# A nanobody interface with a MerR-type regulator

The target was a MerR-type regulator from Bacillaceae, possibly a single domain of the protein.

Target sequence: ATLSLGLLETSNQGLDEEHQENEFEQITDAVNTFIYSIYDVRDDNREERQKDAELVVTKDMMERFFPETEEETTLSMEYRIKDINIYPSVEKESALVVFEGSTVNLNNGQREDNRITVEAFLQNEGEKWIVNDFKQIHAETLGS

Starting nanobody (VHH): EVQLVESGGGLVQAGGSLRLSCVASGISFDIFYMAWYRQPPGNERDWVATIAASMTDYADSVKGRFTVSRDNAKNTLYLQMNSLEPEDTATYYCWDVLKYIWGQGTLVTVSS

Predicted complex (target, then binder):
């Protein structure tokens, strides 16, 4: 059995119930911001998404998703989030996310609706929760 | 770190075929929204093909000759190029739209 100072801190958990609800909300908010910053990709919003992501992801993830570039890229398709549901777990330091959106072909206007399931992983940095990884679990095309 | 590495380019005679690959390495995840672009010598980068979820689309100049596909188990995107023409000569890049990551490119030269 592991005996540590964590047991003494658990005896104070009744006094921290408001803090635990705040952590639930913090994880939910960070994950919501993260998912929009990565998936809600539109022709004119990279700078906005980059600024939003910086608030809620680790530096390693910022370097991976928003590398420095001098080249502008014209998008051929966008993904537009329409609905999102987030199921956080403080104990697992993660959240399951199910969201729906539309893939839109900018050349011809065709649309395809999708539902995407993601698991996001986080770390606690004292006063806030920061996304440090994610895994796309499933993507399915919905009937139009 | 996540990297995209293209391969399969080379010199081919007009009418020939090549299959390009783009392998995603680093933290494993399903590819979702990927594209192929090409940059002819001295010109801007042009869109070639996109795959997002189950939707594919192609530039008019390559429809019927090129096919984009993927193998999520291998984190690999493919571009099958048939009936190649000298105008297809370019450096070909894969692009992960969601992560804003370009590959380093692979050169395709189509001789007449």
């Amino acid at each position: 059995a592991t005996l540590s100072l964590g047991l003494l801190e658990t005896s104070n958990q009744g006094l921290d119930e408001e803090h635990q609800e705040n952590e639930f909300e913090q994880i939910t908010d960070a994950v919501n911001t993260f998912i929009y910053s990565i998936y809600d990709v539109r022709d004119d919003n990279r700078e906005e998404r980059q600024k939003d992501a910086e608030l809620v992801v680790t530096k390693d993830m910022m370097e991976r998703f928003f590398p420095e570039t001098e080249e502008e890229t014209t998008l051929s398709m966008e993904y537009r989030i329409k609905d999102i549901n987030i199921y956080p777990s403080v104990e697992k330091e993660s959240a399951l996310v199910v969201f729906e959106g539309s893939t839109v072909n900018l050349n011809n206007g065709q649309r395809e609706d999708n539902r995407i399931t993601v698991e996001a992983f986080l770390q606690n940095e004292g006063e806030k929760w920061i996304v440090n990884d994610f895994k796309q679990i499933h993507a399915e095309t919905l009937g139009s | 770190e996540v990297q995209l590495v293209e391969s399969g380019g080379g010199l081919v005679q007009a009418g020939g075929s090549l299959r390009l690959s783009c392998v995603a390495s680093g933290i494993s995840f399903d590819i979702f929204y990927m594209a192929w672009y090409r940059q002819p010598p001295g010109n801007e980068r042009d869109w070639v093909a996109t795959i997002a979820a189950s939707m594919t689309d192609y530039a008019d100049s390559v429809k019927g000759r090129f096919t984009v596909s993927r193998d999520n188990a291998k984190n690999t995107l493919y571009l099958q190029m048939n009936s190649l023409e000298p105008e297809d000569t370019a450096t070909y890049y894969c692009w992960d739209v969601l992560k804003y990551i370009w590959g380093q490119g692979t050169l395709v030269t189509v001789s007449s």

Both chains are numbered sequentially, without an antibody numbering scheme. The site spanned strands bearing target M77, T103, N105 and E112, a loop including target T69 to S76, and helices bearing target R46, R64 and F65. All structures and effects described here came from computation, and none was measured in an experiment.

Each variant was made from, and compared with, the best design so far, called the reference. Residues belong to the nanobody unless marked as the target's.

## CDR2, CDR1 and the target strands

The mutation D57Y was predicted to diminish binding. D57 had hydrogen-bonded to target N105, and the variant gave no reliable pose. A bulky ring may be a poor substitute for a short carboxylate beside that amide.

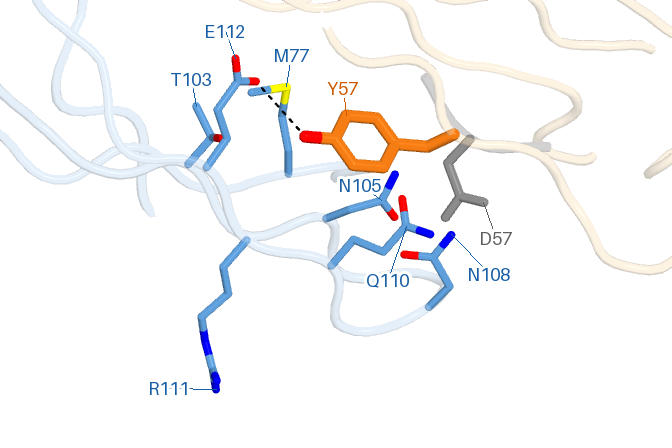
D57Y near target T103, N105 and Q110, with the old side chain gray, the new one orange and target residues blue. In every panel, a dashed line is a polar contact in that particular model; some don't hold up in repeat predictions, and the text doesn't count them.

With I27Y, D30S and M55H together, predicted affinity decreased. I27 had rested on target R64, while D30 only grazed target Q136. M55 had lain against target M77, T103, R111 and E112, with a backbone hydrogen bond to the last. Losing this flexible, nonpolar side chain was a plausible cause, but the variant could not be placed with confidence and no mutation was tested alone.

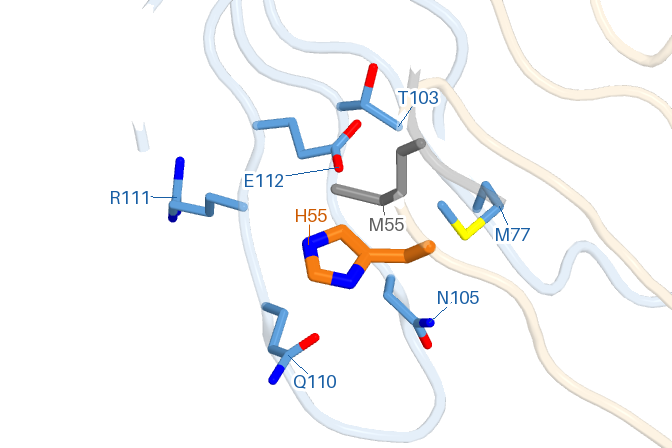
M55H beside target M77, T103, R111 and E112.

## CDR3 and the target helices

The combination F29E, V97L and K99R was predicted to boost binding, and became the reference. F29 had lacked a stable contact, whereas E29 formed a salt bridge with target R64 and touched target F65 and F134. The longer L97 packed against target L75, which valine had scarcely reached. K99 had lain on target F65 and F134; R99 lay on target F65 and P67, and hydrogen-bonded to the backbone of target R64 and, through its own backbone, to target R46. Y100 also gained a backbone hydrogen bond to target T69. This comparison could not divide the credit among the mutations.

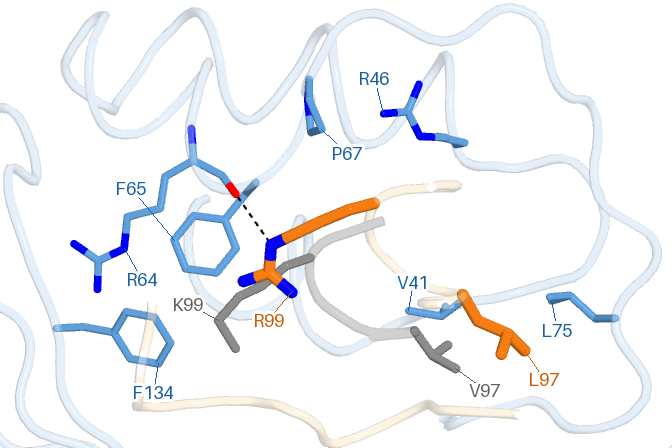
K99R and V97L with target R46, R64, F65, P67 and L75.

F32M, S54K and R99I together left predicted affinity about the same, so the reference stood. In a shifted pose, M32 kept contact with target I116 and exchanged target Y39 for Y79 and N114. K54 retained the backbone hydrogen bond to target E112 but lost serine's side-chain bonds to target E112 and T141. I99 packed on target F65 without arginine's hydrogen bonds. The E29 salt bridge and L97 packing disappeared, perhaps offset by new packing from Y37, W47 and A52.

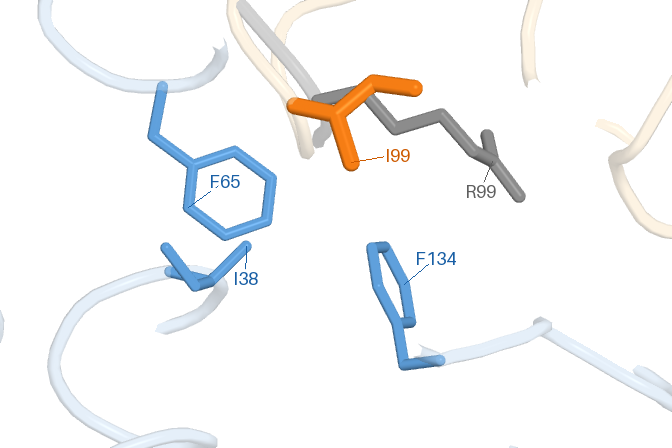
R99I near target I38, F65 and F134, with the old binder laid onto the new pose.

I101L made no appreciable difference to predicted binding and was not kept. Isoleucine had only brushed target P67 and leucine found no lasting partner, so little contact was at stake.

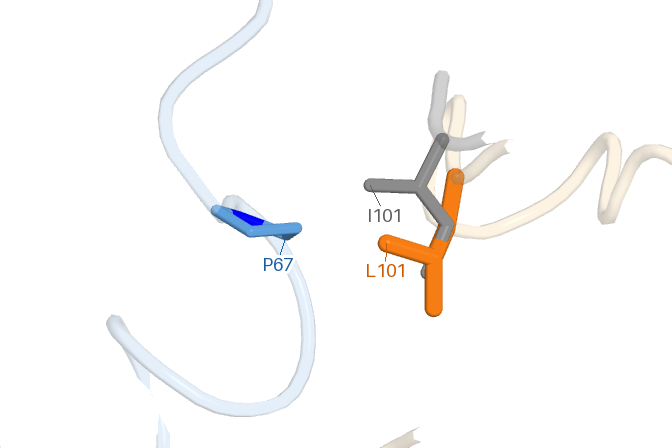
I101L near target P67.

The Y100K variant was predicted to bind more tightly and became the reference. Like tyrosine, lysine packed on target R46 and T69 and kept the backbone hydrogen bond to target T69, but it touched target E71 in place of T73. A flexible, positive side chain may suit this acidic loop well enough to offset the nearby like charge of target R46. Elsewhere, M55 gained contact with target N105, and L98 with target V41.

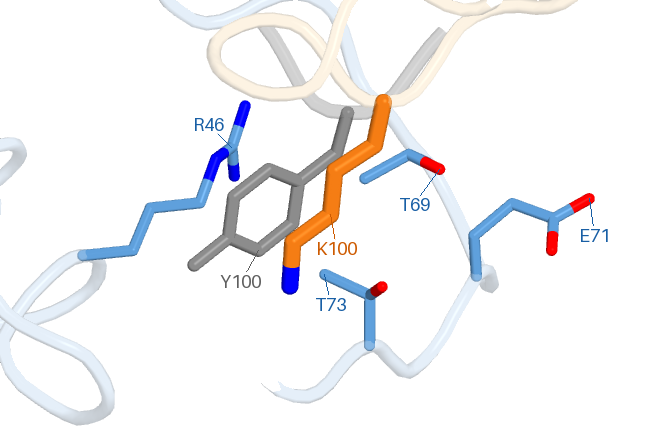
Y100K among target R46, T69, E71 and T73.

## The surface around target M77 and the CDR3 edge

Y33L sharply weakened the modelled interaction. Tyrosine had packed on target L75 and M77 while hydrogen-bonding to the backbone of the latter. Leucine, shorter and without a hydroxyl, hardly reached target M77. A hydrogen bond from S28 to target R64 was also lost, along with some CDR2 packing.

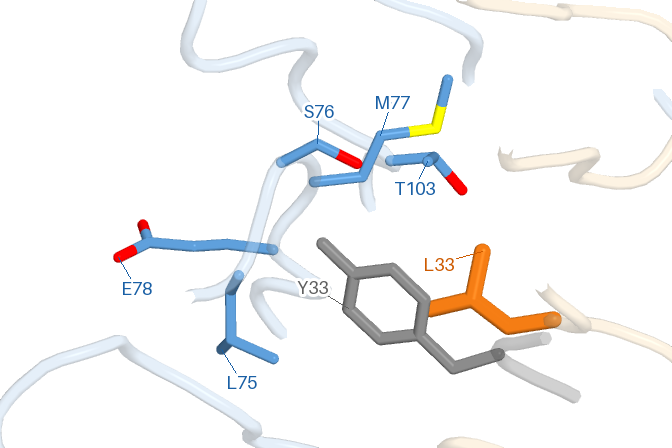
Y33L beside target L75, S76 and M77.

A variant combining Y33N, D57Y and R99P was far less likely to bind, by the model, and had no dependable pose. It replaced side chains that had hydrogen-bonded to target M77, N105 and R64, respectively, and proline would also constrain the CDR3 backbone. Any of these changes could have contributed.

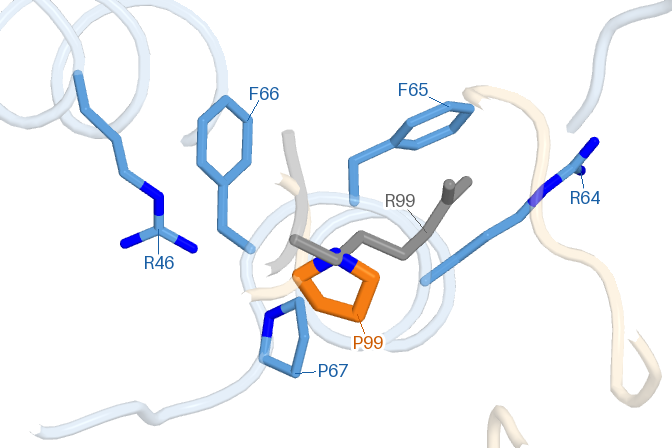
R99P near target R64, F65 and P67, with the variant laid onto the earlier design's pose.

Predicted affinity fell steeply with I101Y. The tyrosine traded a marginal contact with target P67 for an equally marginal one with target R64, which does not explain the loss. Since leucine had been tolerated, the larger ring may have disturbed the seating of the loops. Contacts changed elsewhere, including the loss of the S28 hydrogen bond and of W95 packing on target E71.

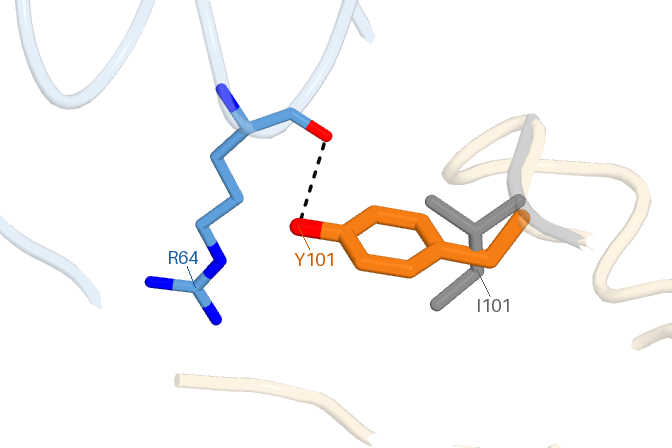
I101Y near target R64, with the old binder laid onto the new pose.

The Y33V variant was predicted to bind more weakly. Valine still packed on target M77, but lost both the hydrogen bond to its backbone and the contact with target L75. New contacts from F32, Y37 and W47 may have made this less costly than leucine. Both results suggested that hydrophobicity alone could not replace tyrosine's reach and hydroxyl.

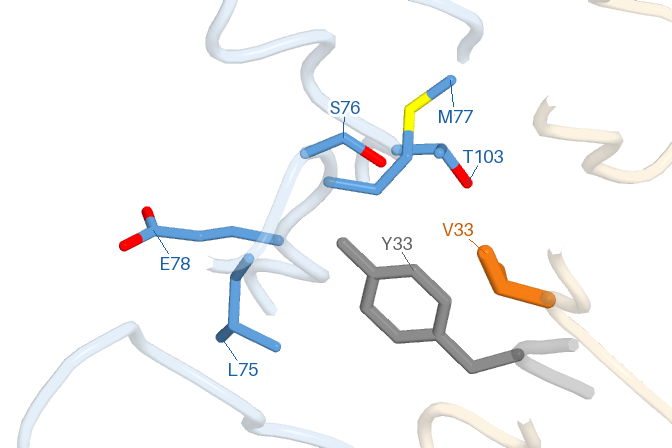
Y33V beside target L75, S76 and M77.

Reversing an earlier mutation with R99K decreased predicted affinity. Lysine packed on target R64 and F65, but lacked arginine's hydrogen bond to the target R64 backbone and its contact with target P67. Both side chains are positive, so the difference probably lay in the shape and hydrogen bonding of the guanidinium group.

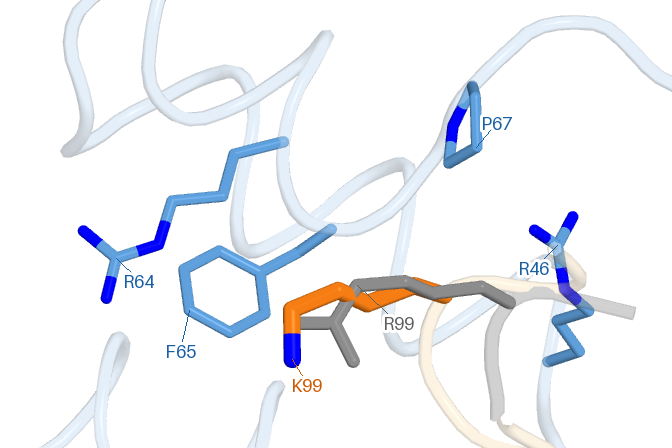
R99K with target R46, R64, F65 and P67.

I27T, S54K and R99F together were predicted to diminish binding greatly. T27 moved from the fringe of target R64 to that of Q136, and K54 kept the backbone bond to target E112. F99 packed on target F65 and F134 but could not donate arginine's hydrogen bond. The pose shifted, and S28 and E29 lost their polar links to target R64. S54K had also appeared in a neutral variant, but the cause here was not isolated.

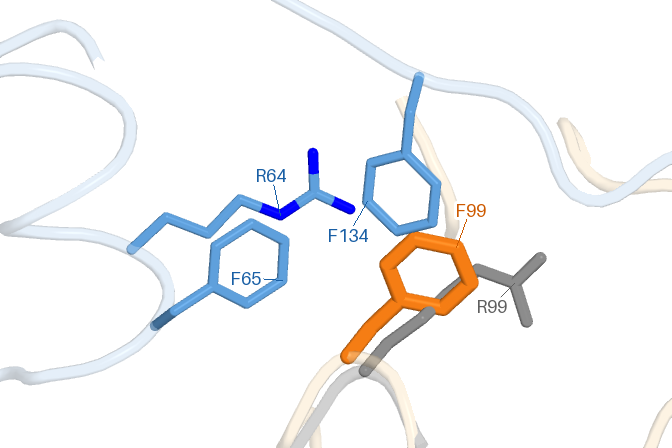
R99F near target R64, F65 and F134, with the old binder laid onto the new pose.

With I27V, the modelled interaction was essentially unchanged, and the reference stayed. The shorter side chain gave up only a glancing contact with target R64, while F32 gained packing on target Y39.

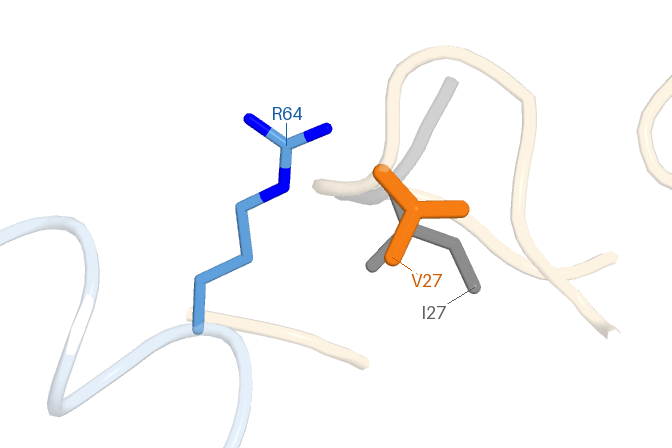
I27V near target R64.

## CDR2 against the strand surface

S54I made binding much less likely, by the model, and left the pose uncertain. In the reference, S54 made a backbone hydrogen bond to target E112. Lysine had preserved that bond, so size alone seemed an unlikely explanation. A branched, nonpolar side chain may have fitted poorly beside the target's glutamate.

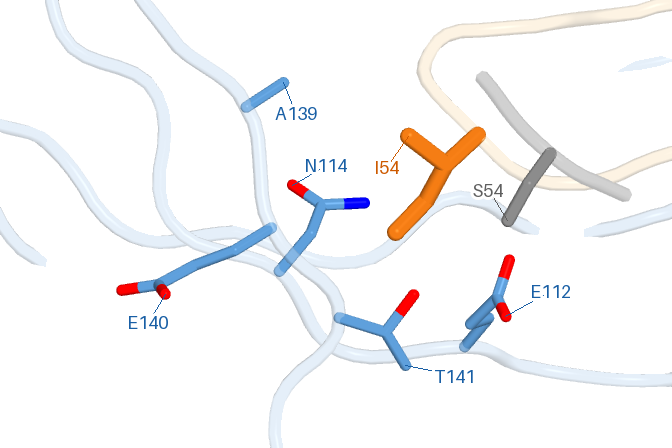
S54I near target E112, N114 and T141.

T50I lowered predicted affinity. Isoleucine packed on target M77, which threonine had barely reached, and W102 gained contact with target E71. However, E29, M55 and K100 lost packing on target F134, N105 and E71, respectively. The added bulk may have improved one contact at the expense of the wider fit.

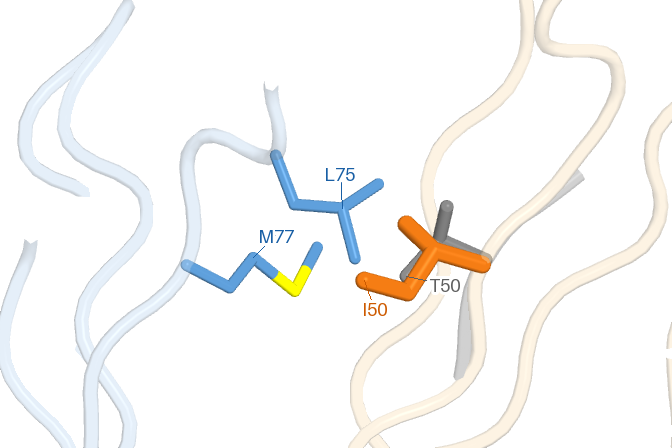
T50I beside target L75 and M77.

A52L was predicted to boost binding greatly, and this variant became the reference. Alanine had touched only target M77, whereas leucine also reached target E78, Y79 and T103. It probably filled spare room over the strands and buried more nonpolar surface. V2 gained contact with target R64, and the improvement came despite the loss of the S54 backbone bond to target E112.

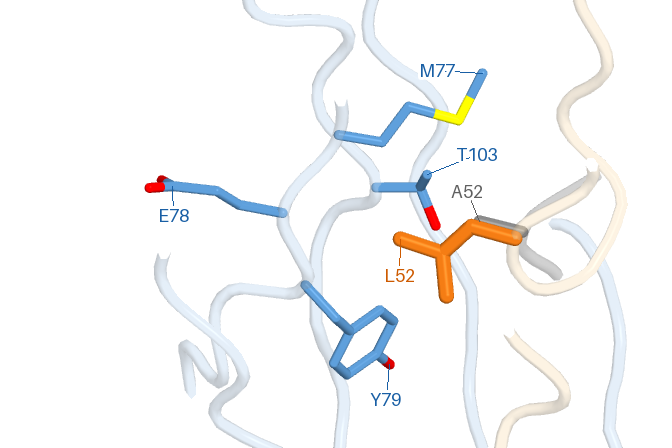
A52L against target M77, E78, Y79 and T103.

With L52P, the modelled interaction became far weaker and no convincing pose emerged. Proline lacks the reach that let leucine cover target M77, E78, Y79 and T103, and its ring may also have distorted the CDR2 backbone.

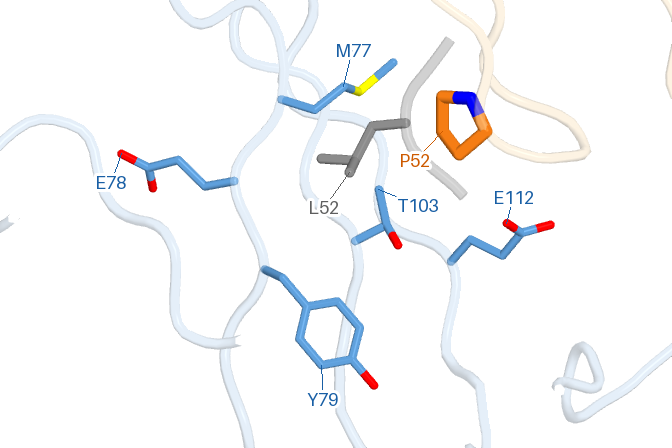
L52P near target M77, E78, Y79 and T103.

## What this target favors

The best design carried F29E, A52L, V97L, K99R and Y100K. It had a confidently modelled interface and was predicted to bind far more tightly than the starting nanobody.

Final sequence: EVQLVESGGGLVQAGGSLRLSCVASGISEDIFYMAWYRQPPGNERDWVATILASMTDYADSVKGRFTVSRDNAKNTLYLQMNSLEPEDTATYYCWDLLRKIWGQGTLVTVSS

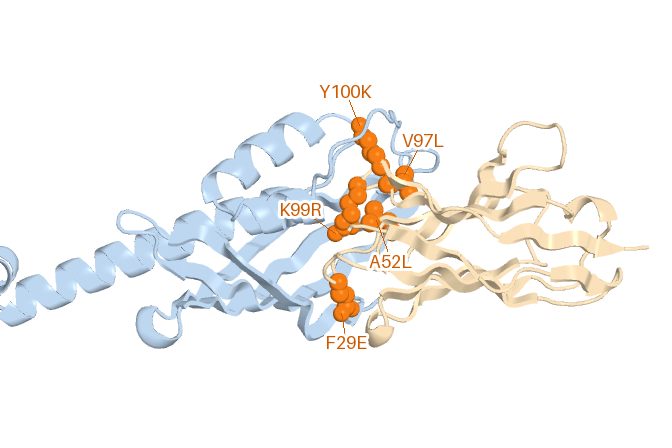
The final complex, with the target pale blue, the binder pale orange and side chains that differ from the start as orange spheres.

The predictions favor covering the surface around target M77 with leucine at 52 and tyrosine at 33, whose ring packs while its hydroxyl can reach the target backbone. Alongside them, they support keeping a small polar residue at 54 by target E112, aspartate at 57 by target N105 and, less certainly, methionine at 55.

In CDR3, they favor arginine at 99 against target R64, F65 and P67, and lysine at 100 along the loop bearing target T69 and E71. L97 packed on target L75, but its benefit was never isolated. Neither was that of E29, whose salt bridge was not among the final contacts.

Peripheral positions 27 and 101 tolerated conservative aliphatic changes. The predictions argue against aliphatic replacements for Y33, isoleucine at 50 or 54, proline at 52, lysine at 99, and tyrosine at 57 or 101. Added bulk was favored at 52, where it appeared to fill open space while leaving most of the surrounding interface in place.